# Reshaping a nanobody against a phage tail assembly chaperone

The target was a phage tail assembly chaperone protein (E, or 41 or 14) from Aquificae, possibly a single domain of it. Its binding site was mostly helical, mixing hydrophobic and charged side chains.

Target sequence: MEYQLIEPFEYEGQKVEKCTIKKTQVKVIDRIKAKTEAKSVFGTEEGDGFLLCLINRLCDFGVKIPSLELAEKLSAEDLDNIAMKVMGIDEDFLQYLAKNSDNSQK

Starting nanobody: QVQLVQSGGGLVQAGGSLRLSCAASVRAGLILIMGWYRQAPGKQRELVADITKNGKAIYADSGKGRFTISRDNAKNTVYLQMNRLKPEDTAVYYCHALYLLSTIEEAWGQGTQVTVSS

Modelled complex:
């Protein structure tokens, strides 16, 4: 599955305009390895550092980019969009979450 | 953990307007859904409006056409513009968020009183 970047960037003279999502079914080992890297590189296992390491593990940007460099180049909007695709979070799922998190009593 | 801090609210005359704000005070990752609930004395808490990360708004019937939800993703802030307020809108309004850490979590704001006098 291909994703076109909203904000393309350059890395080592190459223009990065898209990424290929290699895997949309995240395994436990993918999460563990992404958390481990995020703690090492960004000092936290959670949030944007985790998501960044996860997508860098599961996506192909056409060039190999260290996670720290990717964090400096990738826009926040593209991070969110790629992470949602990798984790299977589409608009239908968001609306399902909204309906099933409704705390109104009947 | 996302912490939601609400502002706005107060006393307003019927027909007036108020704008509620709610900001995530922690730099969390991906906040998937933000929204507003309300609870009047002696009534159950009810949805007012939700907005998804992609900007899709979902309104309950009670405020439809009078209330507008909007979201500033850069500030992790949600707003509820309430126009043509009625005494029936009197309630405590609660900000709500669903967000992604390693799992989907939820957070609630502290609540703010909105009182609409006739």
């Amino acid at each position: 599955m291909e994703y076109q970047l909203i904000e393309p960037f350059e890395y080592e003279g190459q223009k990065v305009e898209k990424c290929t999502i290699k895997k949309t079914q995240v395994k436990v080992i993918d999460r563990i390895k992404a958390k481990t890297e995020a703690k090492s590189v960004f000092g936290t296992e959670e949030g944007d550092g985790f998501l960044l390491c996860l997508i860098n593990r599961l996506c192909d940007f056409g060039v190999k980019i260290p996670s720290l460099e990717l964090a400096e180049k990738l826009s926040a909007e593209d991070l969110d969009n790629i992470a949602m695709k990798v984790m299977g979070i589409d608009e239908d799922f968001l609306q399902y979450l909204a309906k099933n998190s409704d705390n109104s009593q009947k | 953990q996302v912490q939601l801090v609400q502002s706005g609210g107060g006393l307003v005359q019927a027909g007036g307007s108020l704008r509620l704000s709610c900001a995530a005070s922690v730099r969390a990752g991906l906040i998937l859904i933000m929204g507003w609930y309300r609870q009047a004395p002696g009534k159950q808490r009810e949805l007012v409006a939700d907005i998804t990360k992609n900007g899709k708004a979902i309104y309950a019937d009670s405020g439809k056409g009078r209330f507008t939800i909007s979201r500033d993703n850069a500030k992790n802030t949600v707003y509820l513009q309430m126009n043509r307020l009625k005494p029936e809108d009197t309630a405590v309004y609660y900000c709500h968020a669903l967000y992604l850490l390693s799992t989907i979590e939820e957070a609630w704001g502290q609540g703010t009183q909105v009182t609409v006098s006739s």

All structures and binding effects here came from computation, not experiment. Each trial altered the template, the best design so far. Swapped residues belong to the nanobody and their contact partners to the target, with numbering sequential along each chain.

## Trial 1: Leu32Ile + Ile58Leu

Leu32 in CDR1 rested against Ile89 and Leu94, while Ile58 in CDR2 grazed Gln95 and Ala98. The variant was a poorer predicted binder. Leu58 met Ala98, but Ile32 lost Leu94, perhaps because isoleucine branches closer to the backbone.

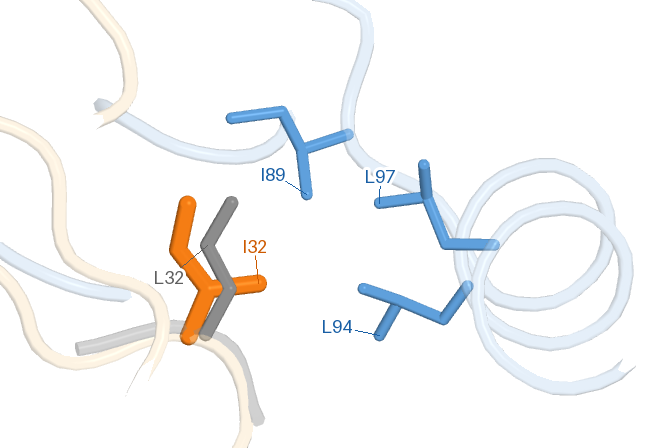
Leu32Ile near target Ile89, Leu94 and Leu97, with the old side chain gray, the new orange and target residues blue. The close-ups each come from a single predicted structure, whose polar contacts are dashed; the description keeps to bonds found in a majority of the models.

## Trial 2: Lys53Asn + Ser102Trp

Lys53 in CDR2 formed a salt bridge with Asp80 and touched Met84. Ser102 in CDR3 hydrogen-bonded to Lys35 and, through its backbone, Arg31. These swaps gave a far poorer predicted binder with no reliable pose. Either the lost charge or tryptophan's bulk could have been responsible.

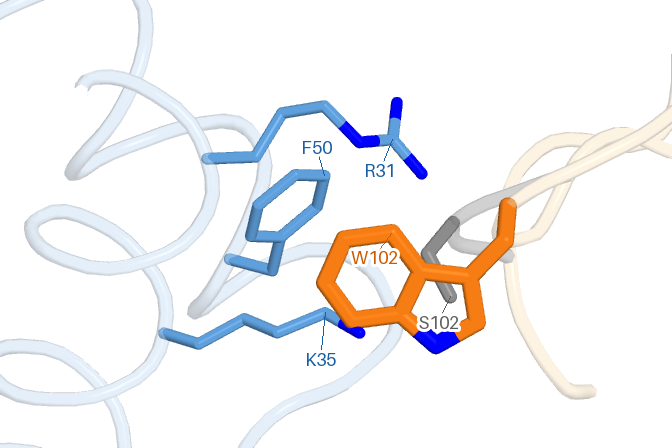
Ser102Trp overlaid on the template's pose, near target Arg31, Lys35 and Phe50.

## Trial 3: Lys56Arg + His96Phe + Ser102Phe

Alongside the hydrogen-bonding Ser102, this trial changed two light contacts: Lys56 (CDR2) near Glu91 and Gln95, and His96 (CDR3) near Ser101. Predicted binding was far poorer, and placement uncertain. Crowding by an aromatic ring at 102 was a plausible, unproven cause.

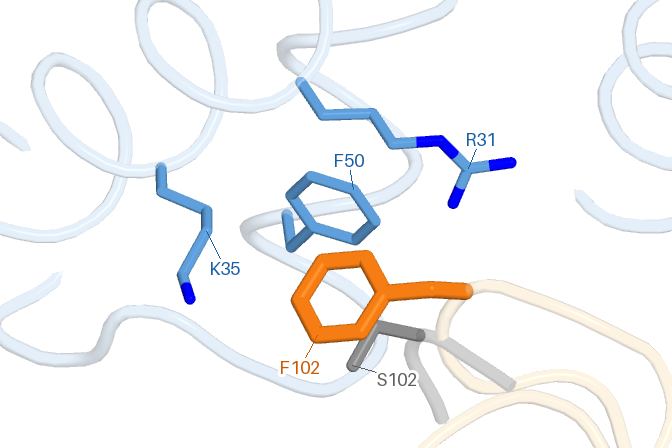
Ser102Phe beside target Arg31, Lys35 and Phe50.

## Trial 4: Ile33Tyr + Thr52Leu + Ile58Phe

Ile33 (CDR1) lay against Leu94, Leu97 and Ala98, Thr52 (CDR2) hydrogen-bonded to Glu91, and Ile58 skimmed the same helix. A far poorer predicted binder resulted. Tyr33 bonded to Ser101, Leu52 touched Leu94 and Gln95, and Phe58 found no lasting partner. Glu91 lost its hydrogen bonds to nanobody positions 52 and 54, which probably contributed.

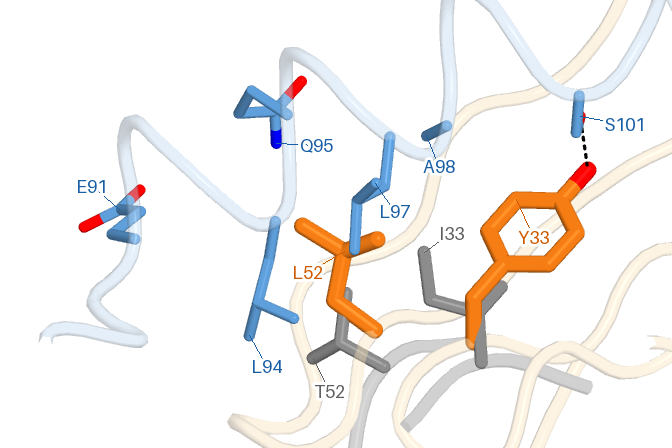
Ile33Tyr + Thr52Leu among target Glu91, Leu94, Ala98 and Ser101.

## Trial 5: Leu32Phe + Ser102Tyr + Ile104Ser

Leu32 and CDR3's Ile104 together covered Ile89, Phe93, Leu94 and Leu97, while Ser102 held Arg31 and Lys35. The design was a far poorer predicted binder and could not be placed reliably. Disturbed hydrophobic packing, another ring at 102, or both may explain this.

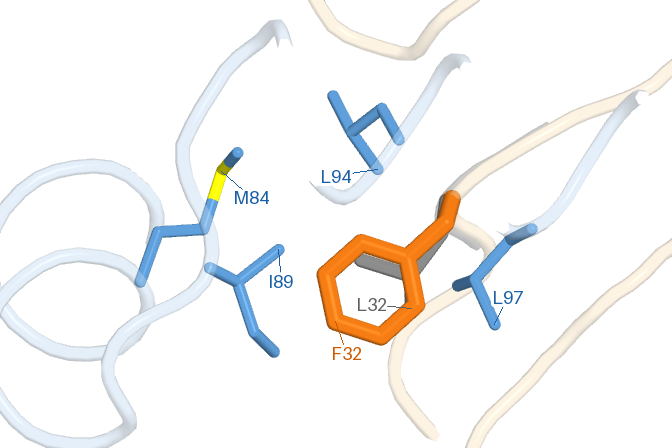
Leu32Phe overlaid on the template's pose, near target Met84, Ile89, Leu94 and Leu97.

## Trial 6: Leu30Gly + Ser102Thr

Leu30 in CDR1 leaned on Asp80 and Met84, and Ser102 bonded to Arg31 and Lys35. This pair made a poorer predicted binder. Thr102 kept the Arg31 bond and touched Phe50, but Gly30 scarcely reached Asp80. Removing that side chain was the likelier cost.

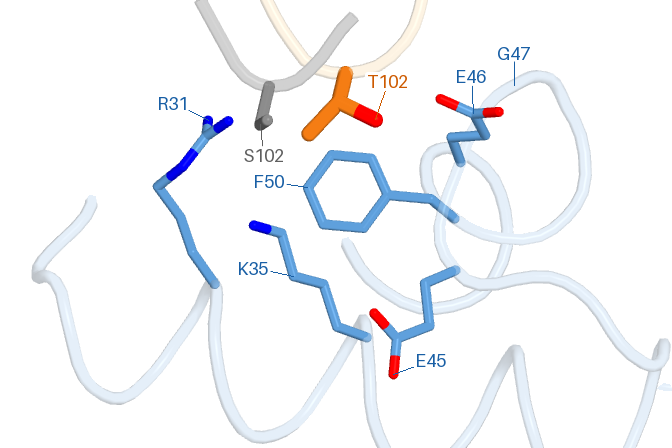
Ser102Thr near target Arg31, Lys35 and Phe50.

## Trial 7: Leu98Gly + Leu100Ile + Leu101Ile

In CDR3, Leu98 touched Leu97 and Ser101, Leu100 touched Leu51 and Met87, and Leu101 touched Glu46. Swapping all three produced a poorer predicted binder. Ile101 added a backbone hydrogen bond with Gly47, but Gly98 lost steady contact and Ile100 lost Leu51, suggesting that thinner packing outweighed the gain.

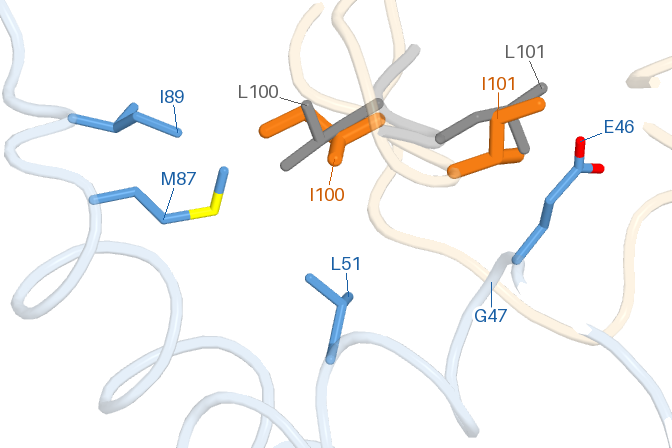
Leu100Ile + Leu101Ile beside target Glu46, Gly47, Leu51 and Met87.

## Trial 8: Ala28Leu + Gly29Lys + Leu30Glu

CDR1's Ala28 and Gly29 brushed Asp48, while Leu30 contacted Asp80 and Met84. The outcome was a far poorer predicted binder without a dependable pose. The target's aspartates may have repelled Glu30, though its enlarged neighbors could also have crowded the loop.

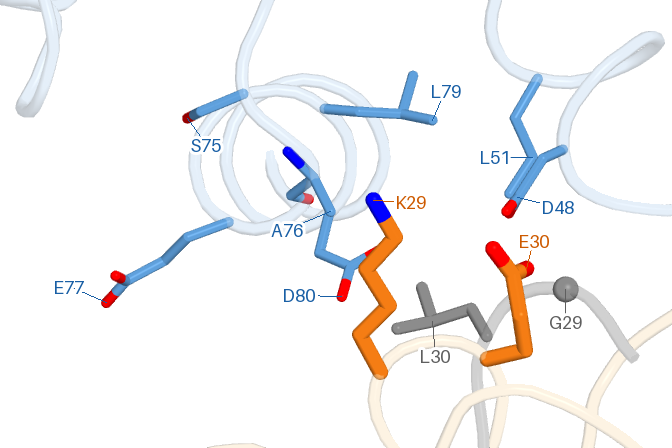
Gly29Lys + Leu30Glu overlaid on the template's pose, near target Asp48, Glu77 and Asp80.

## Trial 9: Asp50Ser + Thr52Asn + Lys56Asp

In CDR2, Thr52 bonded to Glu91, Asp50 grazed Ala98, and Lys56 skirted Glu91 and Gln95. The variant emerged a poorer predicted binder. Asn52 kept the Glu91 bond, and Ser50 and Asp56 bonded to Gln95. However, the pose shifted and nanobody Ile33 and Leu98 lost Leu97, apparently an unfavorable trade of packing for polar contacts.

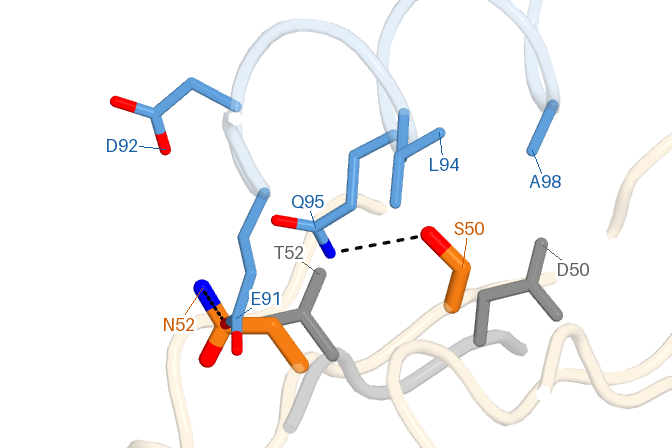
Asp50Ser + Thr52Asn near target Glu91, Gln95 and Ala98.

## Trial 10: Leu30Lys + Leu98Glu + Leu101Tyr

Leu30 sat against Asp80 and Met84, Leu98 against Leu97 and Ser101, and Leu101 against Glu46. This was a better predicted binder, and it replaced the starting design as the template.

Lys30 formed salt bridges with Asp48 and Asp80, Glu98 paired with Lys106, and Tyr101 covered Glu46 and Gly47. Matching the target's charges probably helped, although no swap could be credited individually.

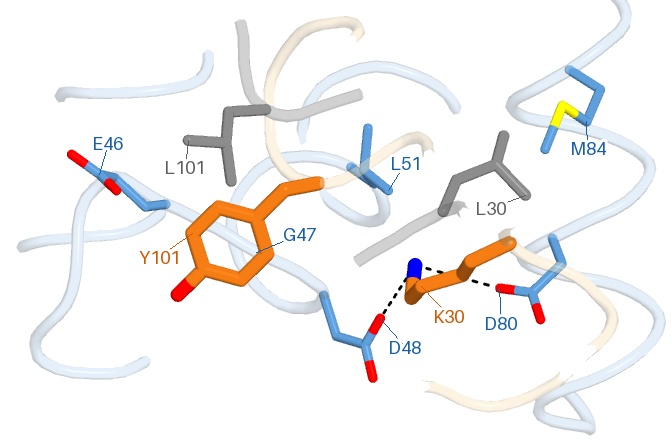
Leu30Lys + Leu101Tyr among target Glu46, Gly47, Asp48 and Asp80.

## Trial 11: Gly29Ser + Ser102Thr

In the new template, Gly29 lightly touched Asp80 and Met84, while Ser102 bonded to Arg31 and Gly47 and contacted Phe50. The swaps yielded a better predicted binder, which became the template.

Ser29 met Glu77 and hydrogen-bonded to Asp80. Thr102 retained serine's contacts and added packing against Glu46. Both modest enlargements seemed to add contact without crowding, but their shares of the gain remained unresolved.

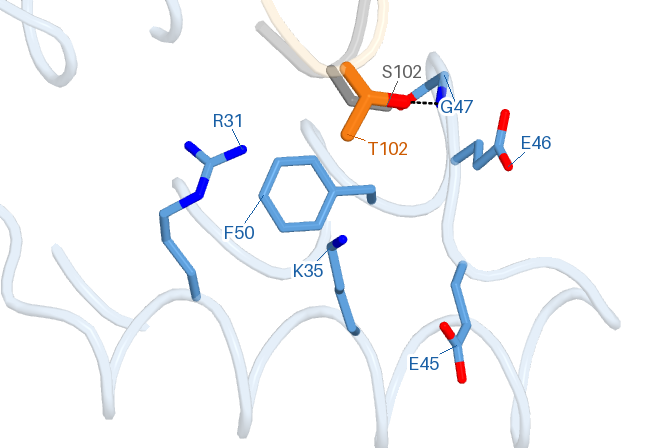
Ser102Thr beside target Arg31, Glu46, Gly47 and Phe50.

## Trial 12: Ile31Leu + Ile58Asn

Ile31 in CDR1 had no stable partner, and Ile58 rested on Ala98. Predicted binding was essentially unchanged, so the template stayed. Leu31 remained unengaged, and Asn58 bonded to Gln95, perhaps offsetting the lost packing.

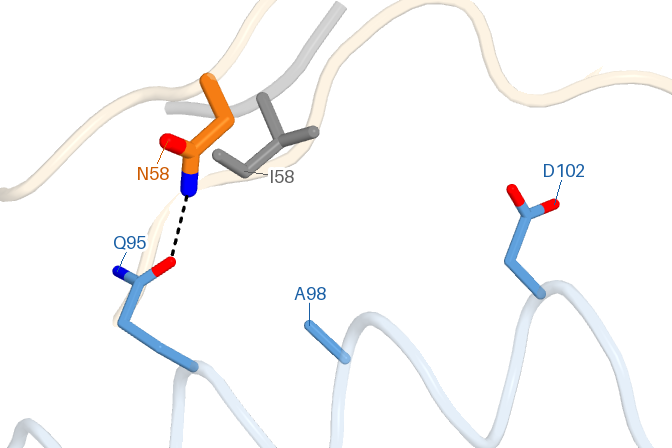
Ile58Asn near target Gln95, Ala98 and Asp102.

## Trial 13: Asn54Gly + Tyr101Arg

Asn54 in CDR2 now only brushed Glu91 and Leu94, while Tyr101 lay over Glu46 and Gly47. The result, a comparable predicted binder, was not kept. Gly54 grazed Glu91, and Arg101 formed a salt bridge with Glu46, possibly worth about as much as the ring's packing.

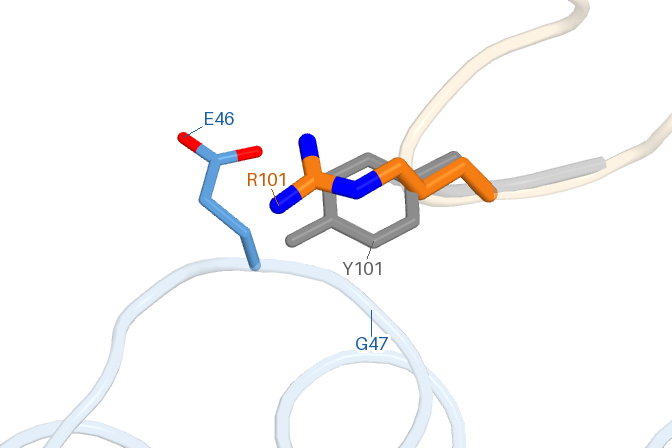
Tyr101Arg beside target Glu46 and Gly47.

## Trial 14: Ser29Arg + Thr102Glu

Ser29 bonded to Asp80, and Thr102 nestled among Arg31, Glu46, Gly47 and Phe50. Replacing them gave a far poorer predicted binder with no trustworthy pose. Both positions may have lacked room for long, charged side chains.

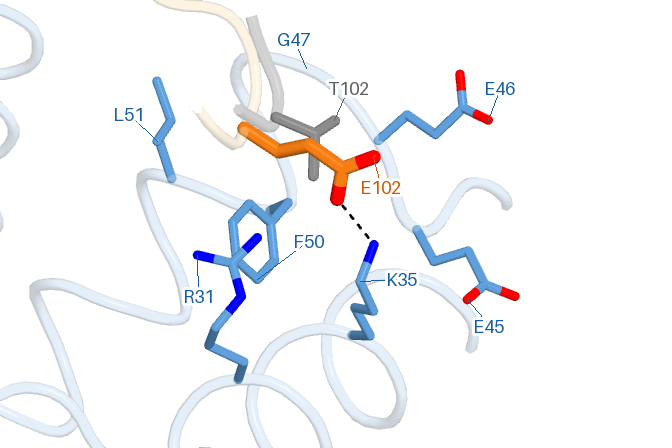
Thr102Glu near target Arg31, Glu45, Glu46 and Phe50.

## Trial 15: Lys30Arg + Tyr101Arg + Thr102Ser

Lys30 bridged Asp48 and Asp80, while Tyr101 and Thr102 both pressed on Glu46. The combination was a poorer predicted binder. Yet Arg30 kept both salt bridges, Arg101 added one with Glu46, and Ser102 hydrogen-bonded to that glutamate. The contacts did not clearly explain the decline.

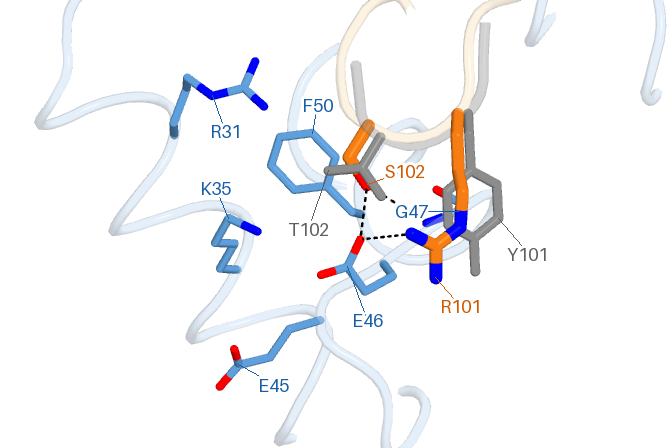
Tyr101Arg + Thr102Ser among target Arg31, Glu46, Gly47 and Phe50.

## Trial 16: Ile31Gly + Leu32Ile + Leu100Val

Ile31 lacked a steady partner. Leu32 reached Met84, Ile89, Leu94 and Leu97, and Leu100 reached Leu51, Met84 and Met87. The swaps left a far poorer predicted binder. Val100 kept its partners, but Ile32 lost Leu94 and Leu97, echoing trial 1. Gly31, which only grazed Met84, may also have loosened CDR1.

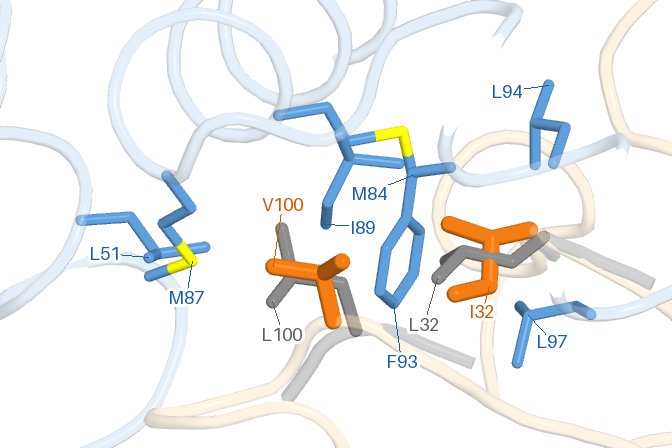
Leu32Ile + Leu100Val among target Leu51, Met84, Met87, Leu94 and Leu97.

## Trial 17: Ile33Thr + Glu98Trp

Ile33 contacted Leu97 and Ala98, and Glu98 paired with Lys106. Predicted binding held roughly level, and the template stood. Thr33 touched Leu94 and Ala98, while Trp98 lay against Leu97 and bonded to its backbone, plausibly compensating for the lost salt bridge.

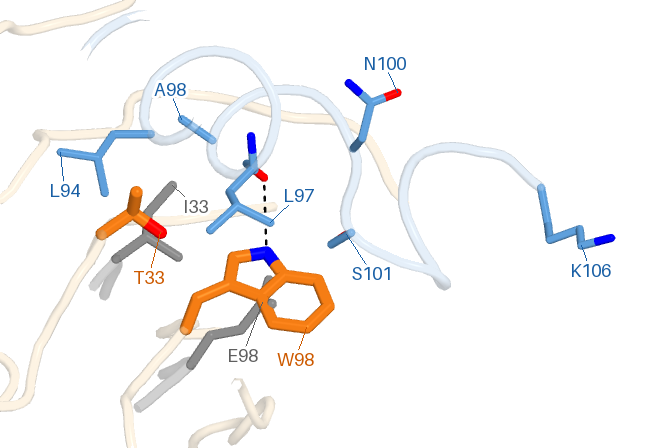
Ile33Thr + Glu98Trp near target Leu94, Leu97, Ala98 and Lys106.

## The final design: Gly29Ser + Leu30Lys + Leu98Glu + Leu101Tyr + Ser102Thr

The best design carried the swaps from trials 10 and 11. It was a far better predicted binder than the starting nanobody, with a confidently modelled interface.

Final sequence: QVQLVQSGGGLVQAGGSLRLSCAASVRASKILIMGWYRQAPGKQRELVADITKNGKAIYADSGKGRFTISRDNAKNTVYLQMNRLKPEDTAVYYCHAEYLYTTIEEAWGQGTQVTVSS

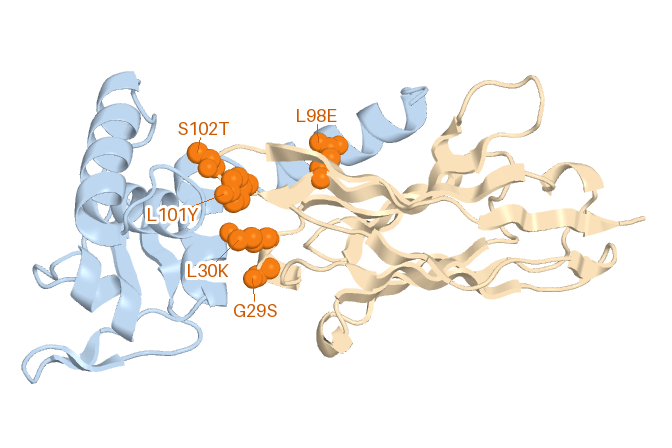
The final complex, with the target pale blue, the nanobody pale orange and the changed side chains as orange spheres.

## What this target wants

The predictions favored a hydrophobic center. Nanobody Leu32, Leu100 and Ile104 covered the target's Leu51, Met84, Met87, Ile89, Phe93, Leu94 and Leu97. Around it they favored complementary polar groups: nanobody Arg27, Ser29 and Lys30 at the target's acidic patch around Asp48 and Asp80, and a small hydroxyl-bearing residue at 102, threonine in the best design. Nanobody positions 58, 98 and 101 appeared more tolerant, accepting either packing or polar contacts.

The predictions disfavored designs with aromatics or glutamate at 102, long basic residues at 29, glycine or glutamate at 30, or replacements for Leu32 and Leu100. Since every trial combined swaps, these preferences remain inferences.